# Designing a minibinder for a Strongyloides mitochondrial import inner membrane translocase subunit

The target sequence: MESMLDLEELKKLSPDQQKQVLASVQQQAVLQQASTLITDLSEKCTTACIKSPGESLVKSEQQCLTRCMDRYMESWNYVSQVLQSRIMPKNSSSYGDLSGGSTFS

The starting minibinder: MFKEALKKLIKEVLENPEKDFKELFEEYLFKYKKRFLKVGYPSLYEQIQELFQETKNPLKRLILVSFLEKLFEKIEEEKESQ

Predicted complex (target, then binder):
């Protein structure tokens, strides 16, 4: 539980100001998680598709990158829903299952 | 720092999904064009830029500019091991 604001400072704010601060903190957390996911996606796709970068990408490498992007975009929609559930204080009791796409090679 | 520039670009796009970020993407791409020219891989950059131009999805565009960073890192690693 990282806090950019002290709880004592938060208590000094009006209820409307508290709502605005909490919404801002939640948005920054979502943006940081999204940034991490995008950079992790690009690293995974580069590692899987491009073993040694040549002067140009061959067609199979270009197709690999495109398919890798598309697969992660589908996973991204799922992860976004899960992240919003965990950030929003709506208690969702659904756990991930094995059909959630864990491996591809 | 290019990591900070990428994080800033991601933040701007995600905070303003209705806004057109063509100029920000082009500025970022231009910096990488110069870097790939210096290390001798301009064709590799051009191919990624072609993929970038083929997609209109802002999220795919963010992923493609992240690929440029990772490809550049791989090129530098291979040059250092020579």
């Amino acid at each position: 539980m990282e806090s950019m604001l002290d709880l004592e400072e938060l208590k000094k704010l009006s209820p409307d100001q508290q709502k605005q601060v909490l919404a801002s903190v939640q948005q920054q957390a979502v943006l940081q998680q999204a940034s991490t996911l995008i950079t992790d996606l690009s690293e995974k796709c580069t590692t899987a598709c491009i073993k040694s970068p040549g002067e140009s990408l061959v067609k199979s490498e270009q197709q690999c990158l495109t398919r890798c992007m598309d697969r992660y975009m589908e996973s991204w929609n799922y992860v976004s829903q899960v992240l919003q559930s965990r950030i929003m204080p709506k208690n969702s009791s659904s756990y991930g299952d094995l059909s959630g796409g864990s491996t591809f090679s | 720092m290019f990591k900070e520039a990428l994080k800033k670009l991601i933040k701007e796009v995600l905070e303003n999904p209705e806004k057109d970020f063509k100029e920000l993407f082009e500025e970022y791409l231009f910096k990488y064009k110069k870097r790939f020219l210096k290390v001798g891989y301009p064709s590799l950059y051009e191919q990624i830029q072609e993929l970038f131009q083929e997609t209109k999805n802002p999220l795919k565009r963010l992923i493609l500019v992240s690929f440029l960073e990772k490809l550049f890192e791989k090129i530098e690693e291979e040059k250092e091991s020579q």

Every structure here was generated by a model, and every effect on binding was predicted from those structures rather than measured.

## The target's loop and the helix before it

Let's begin in the binder's third helix, with leucine 44 to isoleucine. Leu44 lay against the target's Ser56 and Leu57 and made a backbone hydrogen bond with Glu55.

This substitution was expected to enhance affinity, and the design became the running best. Ile44 touched all three target residues, though without the hydrogen bond. Elsewhere, binder Ser43 and Leu71 reached target Ser56 and Thr46 respectively, and binder Lys74 hydrogen-bonded to the backbone of target Ile50. Isoleucine branches closer to the backbone, which may have reseated the binder along the loop.

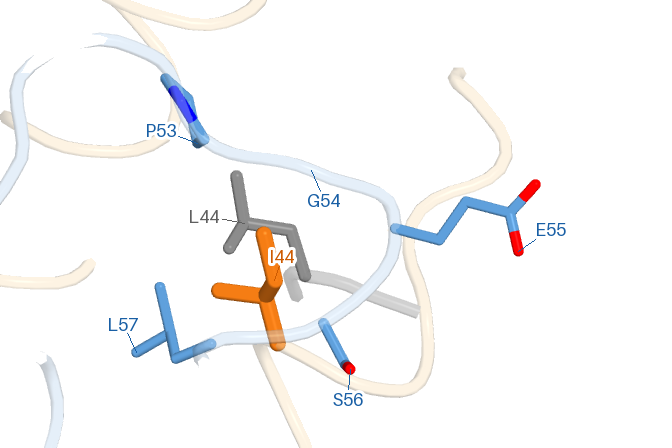
Leucine 44 to isoleucine beside target Pro53 through Leu57, with the old side chain gray, the new one orange and the target's residues blue. In every panel, a dashed line is a polar contact in that particular model; the text follows the consensus of the predictions, so the two can differ.

Next came serine 43 to glycine with glutamate 78 to lysine. Ser43 touched target Ser56, and Glu78 hydrogen-bonded to target Ser52.

Predicted affinity hardly moved, and neither substitution was kept. Gly43 only grazed the loop and binder Lys74 lost its hydrogen bond, but Lys78 found the backbone of target Pro53. Gains and losses perhaps cancelled.

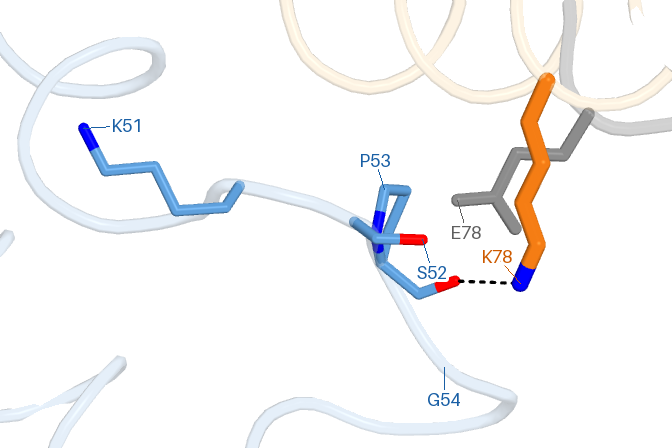
Glutamate 78 to lysine, with target Lys51 through Gly54.

Over in the binder's first helix, the substitution was lysine 11 to phenylalanine. The lysine just brushed target Gln28.

Affinity was expected to stay about the same, so the running best stood. Yet the ring lay against target Leu31, Gln32 and Ser35. Notice that extra contact did not by itself bring a predicted gain.

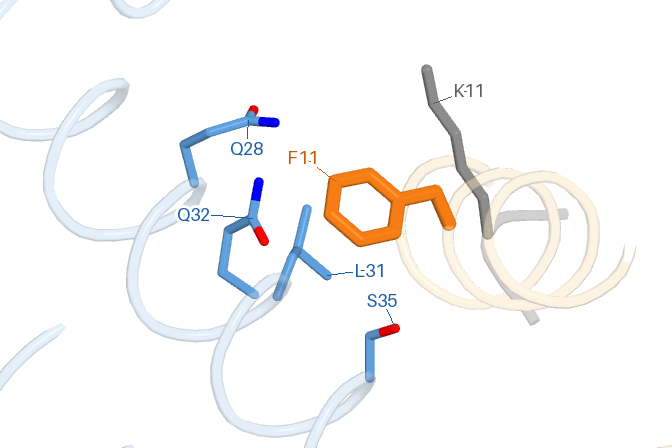
Lysine 11 to phenylalanine, with target Gln28, Leu31, Gln32 and Ser35.

Now consider isoleucine 44 to phenylalanine with leucine 64 to methionine. Ile44 rested on target Glu55 through Leu57, and Leu64, in the binder's fourth helix, on target Met69.

The pair was expected to reduce affinity and was dropped. Phe44 spread onto target Pro53 and Gly54, and Met64 kept its partner, but binder Phe67 and Leu71 both lost target Thr46. The bulky ring may have nudged the fourth helix away, although the methionine could share the blame.

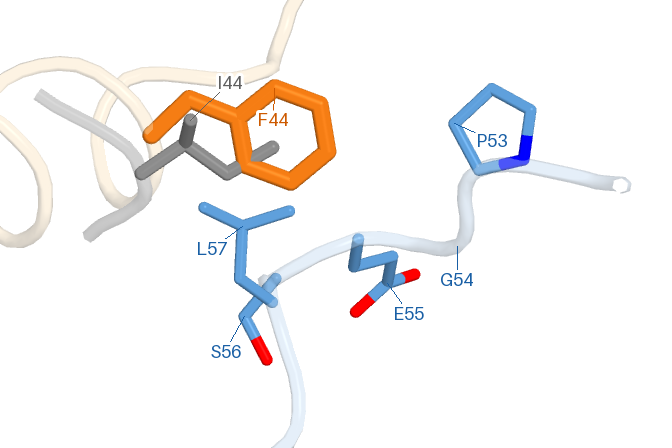
Isoleucine 44 to phenylalanine, with target Pro53 through Leu57.

The following design combined isoleucine 10 to phenylalanine with lysine 74 to glutamate. Ile10 sat against target Ser35 and Ile38, while Lys74 touched target Pro53 and bonded to the Ile50 backbone.

This was expected to reduce affinity sharply, and the binder could not be placed reliably. Glutamate cannot donate lysine's hydrogen bond, and phenylalanine may have crowded the target helix. Either could explain the loss, and neither was kept.

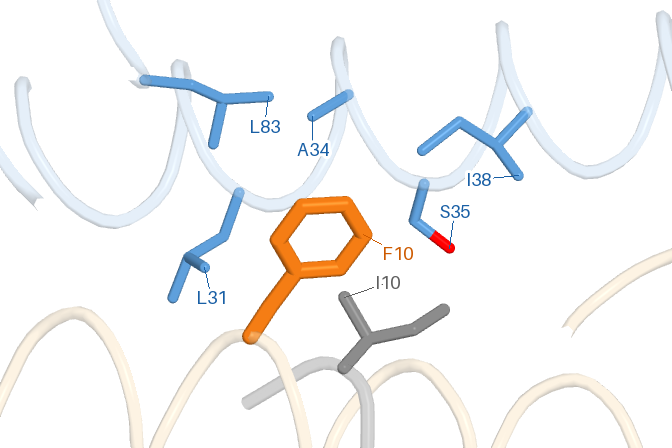
Isoleucine 10 to phenylalanine, near target Leu31, Ala34, Ser35 and Ile38.

## Along the binder's third and fourth helices

What about serine 66 to tyrosine? This small fourth-helix residue scarcely reached target Ile38 and Ser42.

The design was expected to leave affinity essentially unchanged and was set aside. Tyr66 did settle against target Ile38 and Thr39, which suggested room for a ring here but little reward for one.

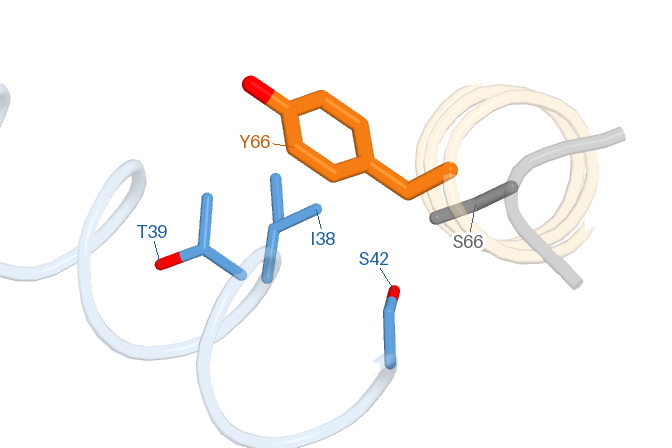
Serine 66 to tyrosine, with target Ile38, Thr39 and Ser42.

Farther along that helix came glutamate 78 to serine, at the residue that hydrogen-bonded to target Ser52.

No real change in affinity was expected, and the running best kept its glutamate. Ser78 made only glancing contact with target Ser52, so that hydrogen bond was probably worth little, as is common where water competes for polar groups.

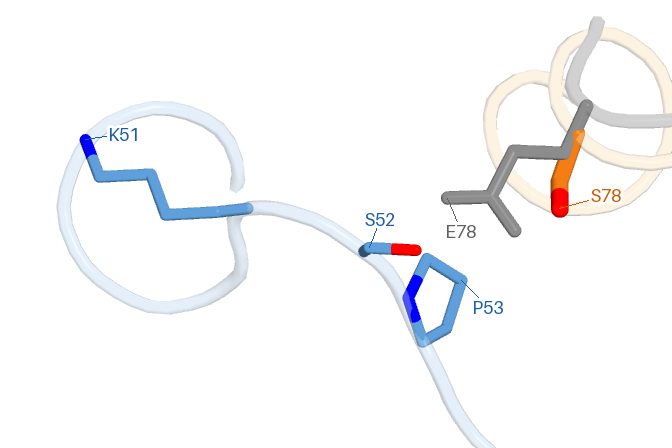
Glutamate 78 to serine, with target Lys51, Ser52 and Pro53.

Then we had lysine 60 to valine with phenylalanine 67 to serine. Lys60 lay along target Met69 and Met73 and formed a salt bridge with Asp70. Phe67 sat among target Ser42, Cys45, Thr46, Leu65 and Met69.

Together they were expected to reduce affinity greatly, and the design was discarded without a trustworthy complex to inspect. Removing both a salt bridge and a ring that spanned two target helices plausibly hollowed out the interface, but we cannot separate those effects.

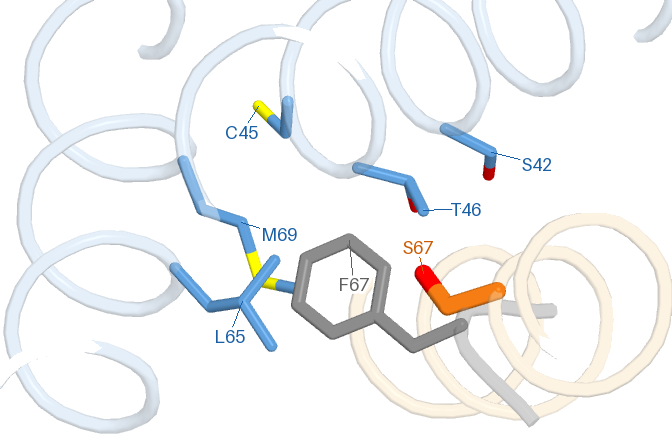
Phenylalanine 67 to serine, with target Ser42, Cys45, Thr46, Leu65 and Met69.

Another design carried leucine 14 to isoleucine, isoleucine 44 to threonine, glutamine 47 to glutamate and phenylalanine 67 to tyrosine. Leu14 touched target Leu31, Ile44 lined the target's loop, Gln47 hydrogen-bonded to the backbone of target Leu57, and Phe67 sat between the target's helices.

A steep reduction in affinity was expected, with no dependable binding arrangement, so nothing was kept. Burying tyrosine's hydroxyl could have been costly, as could a more polar residue at 44 or a charge at 47.

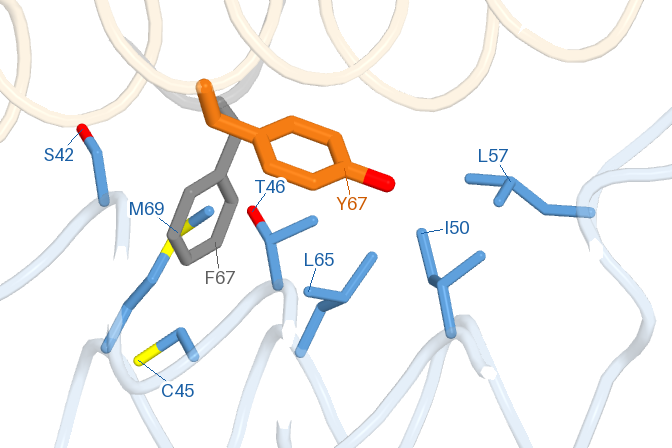
Phenylalanine 67 to tyrosine, near target Cys45, Ile50, Leu57, Leu65 and Met69.

Within the fourth helix, take lysine 60 to asparagine, lysine 70 to leucine, lysine 74 to arginine and glutamate 78 to histidine. Lys60 paired with target Asp70, and Lys70 lay over target Ser42, Glu43 and Thr46. Lys74 and Glu78 hydrogen-bonded to the target's loop.

This set was expected to reduce affinity severely and was rejected. The binder's position was uncertain, but changing so many charged residues may have spoiled its match to the target's polar surface.

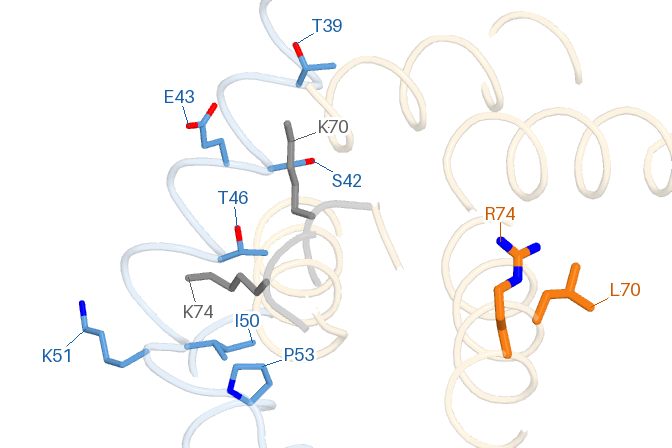
Lysine 70 to leucine and lysine 74 to arginine, laid onto the earlier design's pose near target Glu43, Thr46, Ile50 and Pro53.

The next combination was glutamine 47 to proline, asparagine 57 to aspartate, isoleucine 63 to methionine and isoleucine 75 to leucine. Gln47 bonded to target Leu57, and the binder's own Asn57 skimmed target Met73. Ile63 nestled among target Leu41, Met69 and Met73, and Ile75 touched target Pro53.

Predicted affinity fell a long way, no convincing complex emerged, and the running best stood. Proline is a natural suspect, since it disrupts helices and has no side-chain amide for hydrogen bonding, but it was not tested alone.

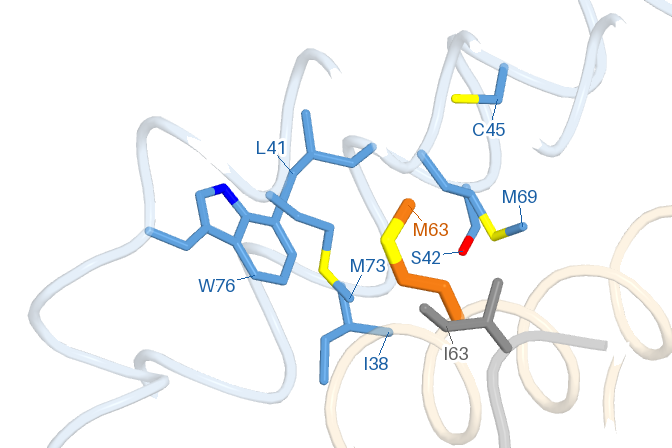
Isoleucine 63 to methionine, near target Ile38, Leu41, Met69, Met73 and Trp76.

Serine 43 to tyrosine then arrived with leucine 71 to alanine. Ser43 touched target Ser56, while Leu71 covered target Thr46 and Ile50.

These were expected to reduce affinity heavily and were not retained. With the binding geometry unresolved, we can only infer that alanine left a hydrophobic gap, that tyrosine crowded the loop, or both.

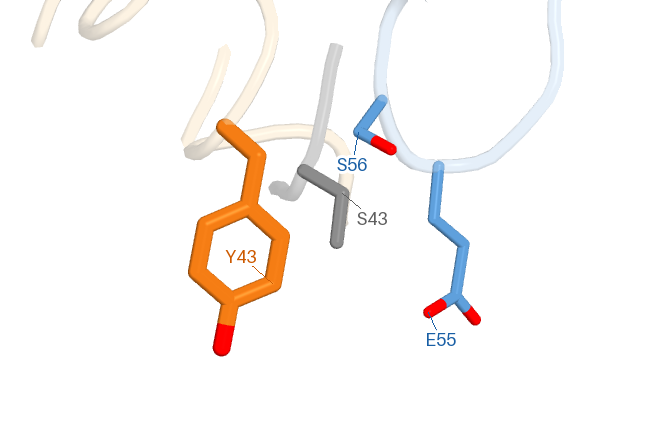
Serine 43 to tyrosine, with target Glu55 and Ser56.

Now take lysine 70 to leucine by itself. Recall that the lysine stretched across target Ser42, Glu43 and Thr46.

This single substitution was expected to reduce affinity drastically, and it too was dropped with no reliable placement. Those target neighbours are all polar, and leucine may have shielded them from water while offering no hydrogen bonds in return. It could also have been enough to sink the earlier design that contained it.

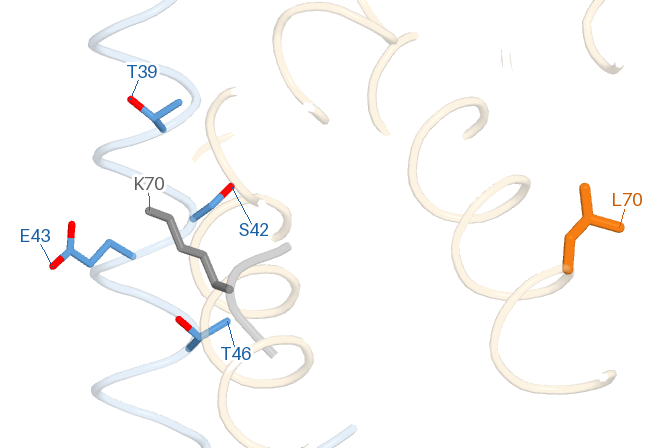
Lysine 70 to leucine, laid onto the earlier design's pose with target Thr39, Ser42, Glu43 and Thr46.

## The binder's first helix and the patch around target Thr66

Here the substitutions were lysine 7 to arginine and leucine 51 to histidine. Lys7 had only faint contact with target Ser35, as did Leu51 with target Thr66.

Affinity was expected to hold roughly level, and neither was carried forward. Arg7 remained at the fringe, while His51 hydrogen-bonded to target Gln62. That bond may merely have repaid the cost of taking both groups out of water.

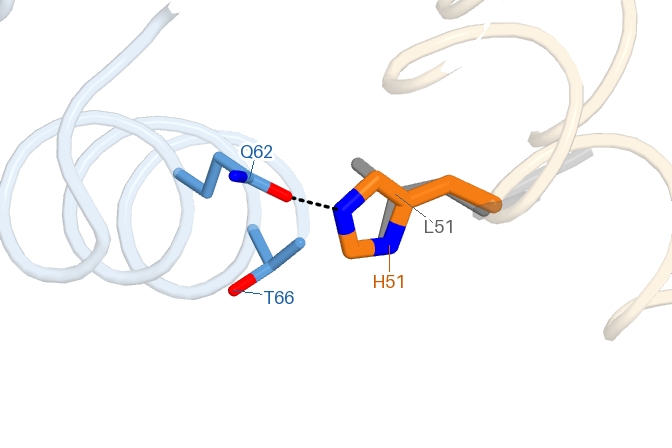
Leucine 51 to histidine, with target Gln62 and Thr66.

Lysine 11 to phenylalanine then returned, accompanied by leucine 64 to tyrosine. Lys11 grazed target Gln28, and Leu64 rested on target Met69.

The combination was expected to enhance affinity, and both joined Ile44 in the running best. Phe11 again met target Leu31, Gln32 and Ser35, Tyr64 stayed on target Met69, and binder Ile48 reached target Leu57. Because Phe11 alone had made little difference, the gain pointed to Tyr64, by itself or in concert with Phe11. Aromatic rings often sit favorably against methionine sulfur, which offers one possible reason.

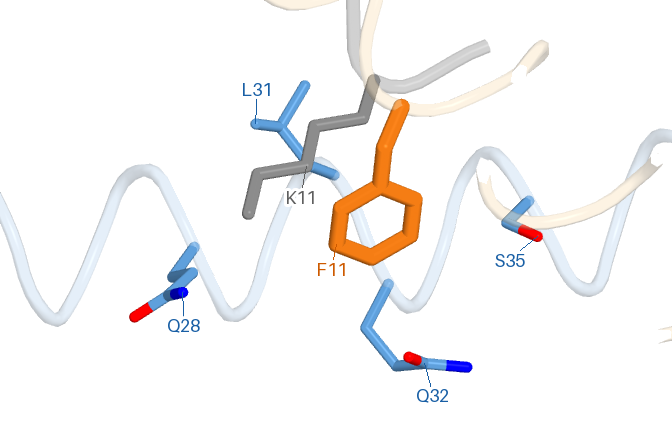
Lysine 11 to phenylalanine, beside target Gln28, Leu31, Gln32 and Ser35.

On that background came leucine 14 to tyrosine, at a residue that leaned on target Leu31.

Expected affinity was much the same, so Leu14 stayed. Tyr14 touched target Gln27 and hydrogen-bonded to target Arg86, but it left Leu31, as did binder Glu15. It apparently traded one foothold for another.

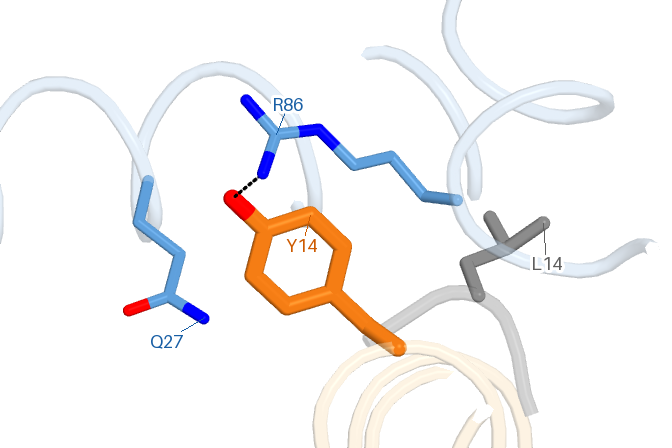
Leucine 14 to tyrosine, with the old binder laid onto the new pose beside target Gln27 and Arg86.

## Around target Ser42 and Glu43

Consider isoleucine 10 to aspartate, isoleucine 63 to valine, serine 66 to histidine and lysine 74 to valine. Ile10 touched target Ser35 and Ile38, and Ile63 touched target Leu41, Met69 and Met73. Ser66 by now hydrogen-bonded to target Ser42, and Lys74 to the backbone of target Ile50.

The design was expected to reduce affinity by a wide margin and was discarded, its binding mode unsettled. A charge beside target Ile38, less hydrophobic bulk at 63 and disturbed hydrogen bonds could all have contributed.

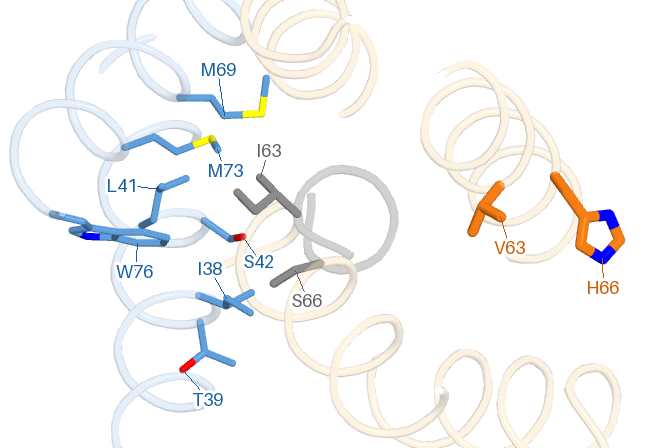
Serine 66 to histidine and isoleucine 63 to valine, laid onto the earlier design's pose near target Ile38, Leu41, Ser42 and Met69.

Next, tyrosine 41 to methionine was paired with lysine 70 to tyrosine. Tyr41, in a binder loop, lay on target Gly54 and Glu55. Lys70 covered its polar patch, now with a salt bridge to target Glu43.

A large reduction in affinity was expected, no clear complex formed in the model, and the running best stood. Like leucine, a largely nonpolar ring may have suited position 70 poorly, though losing Tyr41 could also have mattered.

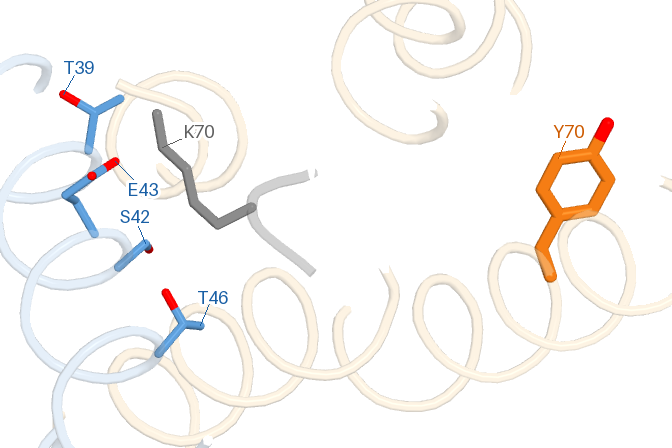
Lysine 70 to tyrosine, laid onto the earlier design's pose with target Thr39, Ser42, Glu43 and Thr46.

Then came glutamate 15 to proline, serine 43 to glycine, glutamine 47 to asparagine and lysine 70 to glutamate. Glu15 touched target Leu31, and Ser43 touched target Ser56. Gln47 bonded to the backbone of target Leu57, and Lys70 paired with target Glu43.

This design was expected to enhance affinity and became the running best. Pro15 stayed on target Leu31, Gly43 only skimmed the target's loop, Asn47 preserved the hydrogen bond, and binder Ile44 gained a backbone bond to target Glu55. Glu70 kept the same neighbours without the salt bridge, suggesting that polarity mattered more there than positive charge. A stiffer binder loop at Pro15 or better backbone pairing may have helped, but no substitution can be credited alone.

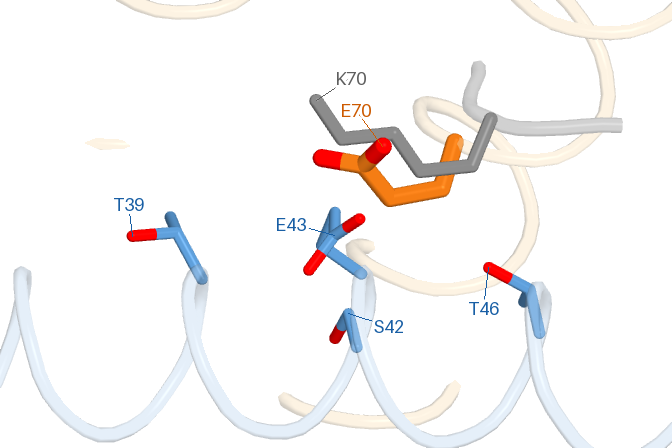
Lysine 70 to glutamate, with target Thr39, Ser42, Glu43 and Thr46.

## The interface as a whole

That design was the best overall and was expected to enhance affinity greatly over the start. It carried Phe11, Pro15, Gly43, Ile44, Asn47, Tyr64 and Glu70, and its interface was predicted with confidence.

The final sequence: MFKEALKKLIFEVLPNPEKDFKELFEEYLFKYKKRFLKVGYPGIYENIQELFQETKNPLKRLIYVSFLEELFEKIEEEKESQ

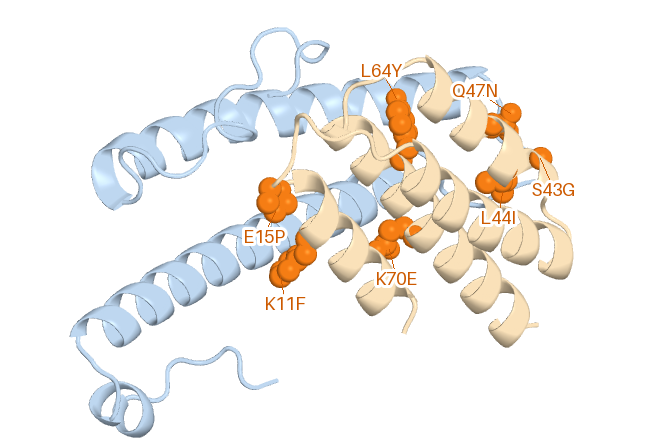
The final complex, with the target pale blue, the binder pale orange and side chains that differ from the start as orange spheres.

So what did this target want? The predictions favored a hydrophobic face on the binder's fourth helix. Leu59 and Ile63 met target Ile38, Met73 and Trp76, Tyr64 met target Met69, Phe67 lay between the target's helices, and Leu71 covered target Ile50. Alongside them, Lys60 paired with target Asp70. Support for most of these came from contacts and combined substitutions, so their individual worth remained uncertain.

On one flank, the predictions favored isoleucine at binder position 44 and an amide at 47 to bond with the backbone of target Leu57. On the other, nonpolar binder residues at 10, 11, 14 and 15 covered the target helix from Leu31 to Ile38. Binder position 70 accommodated a long, charged side chain of either sign.

The clearest thing to avoid was leucine at 70, and probably other greasy residues there. Designs that replaced Ile10, Lys60, Ile63, Phe67, Leu71 or Lys74 also fared badly, though always with other substitutions present. Simply adding a ring at 11, 14 or 66, or changing residue 78, did little for predicted affinity.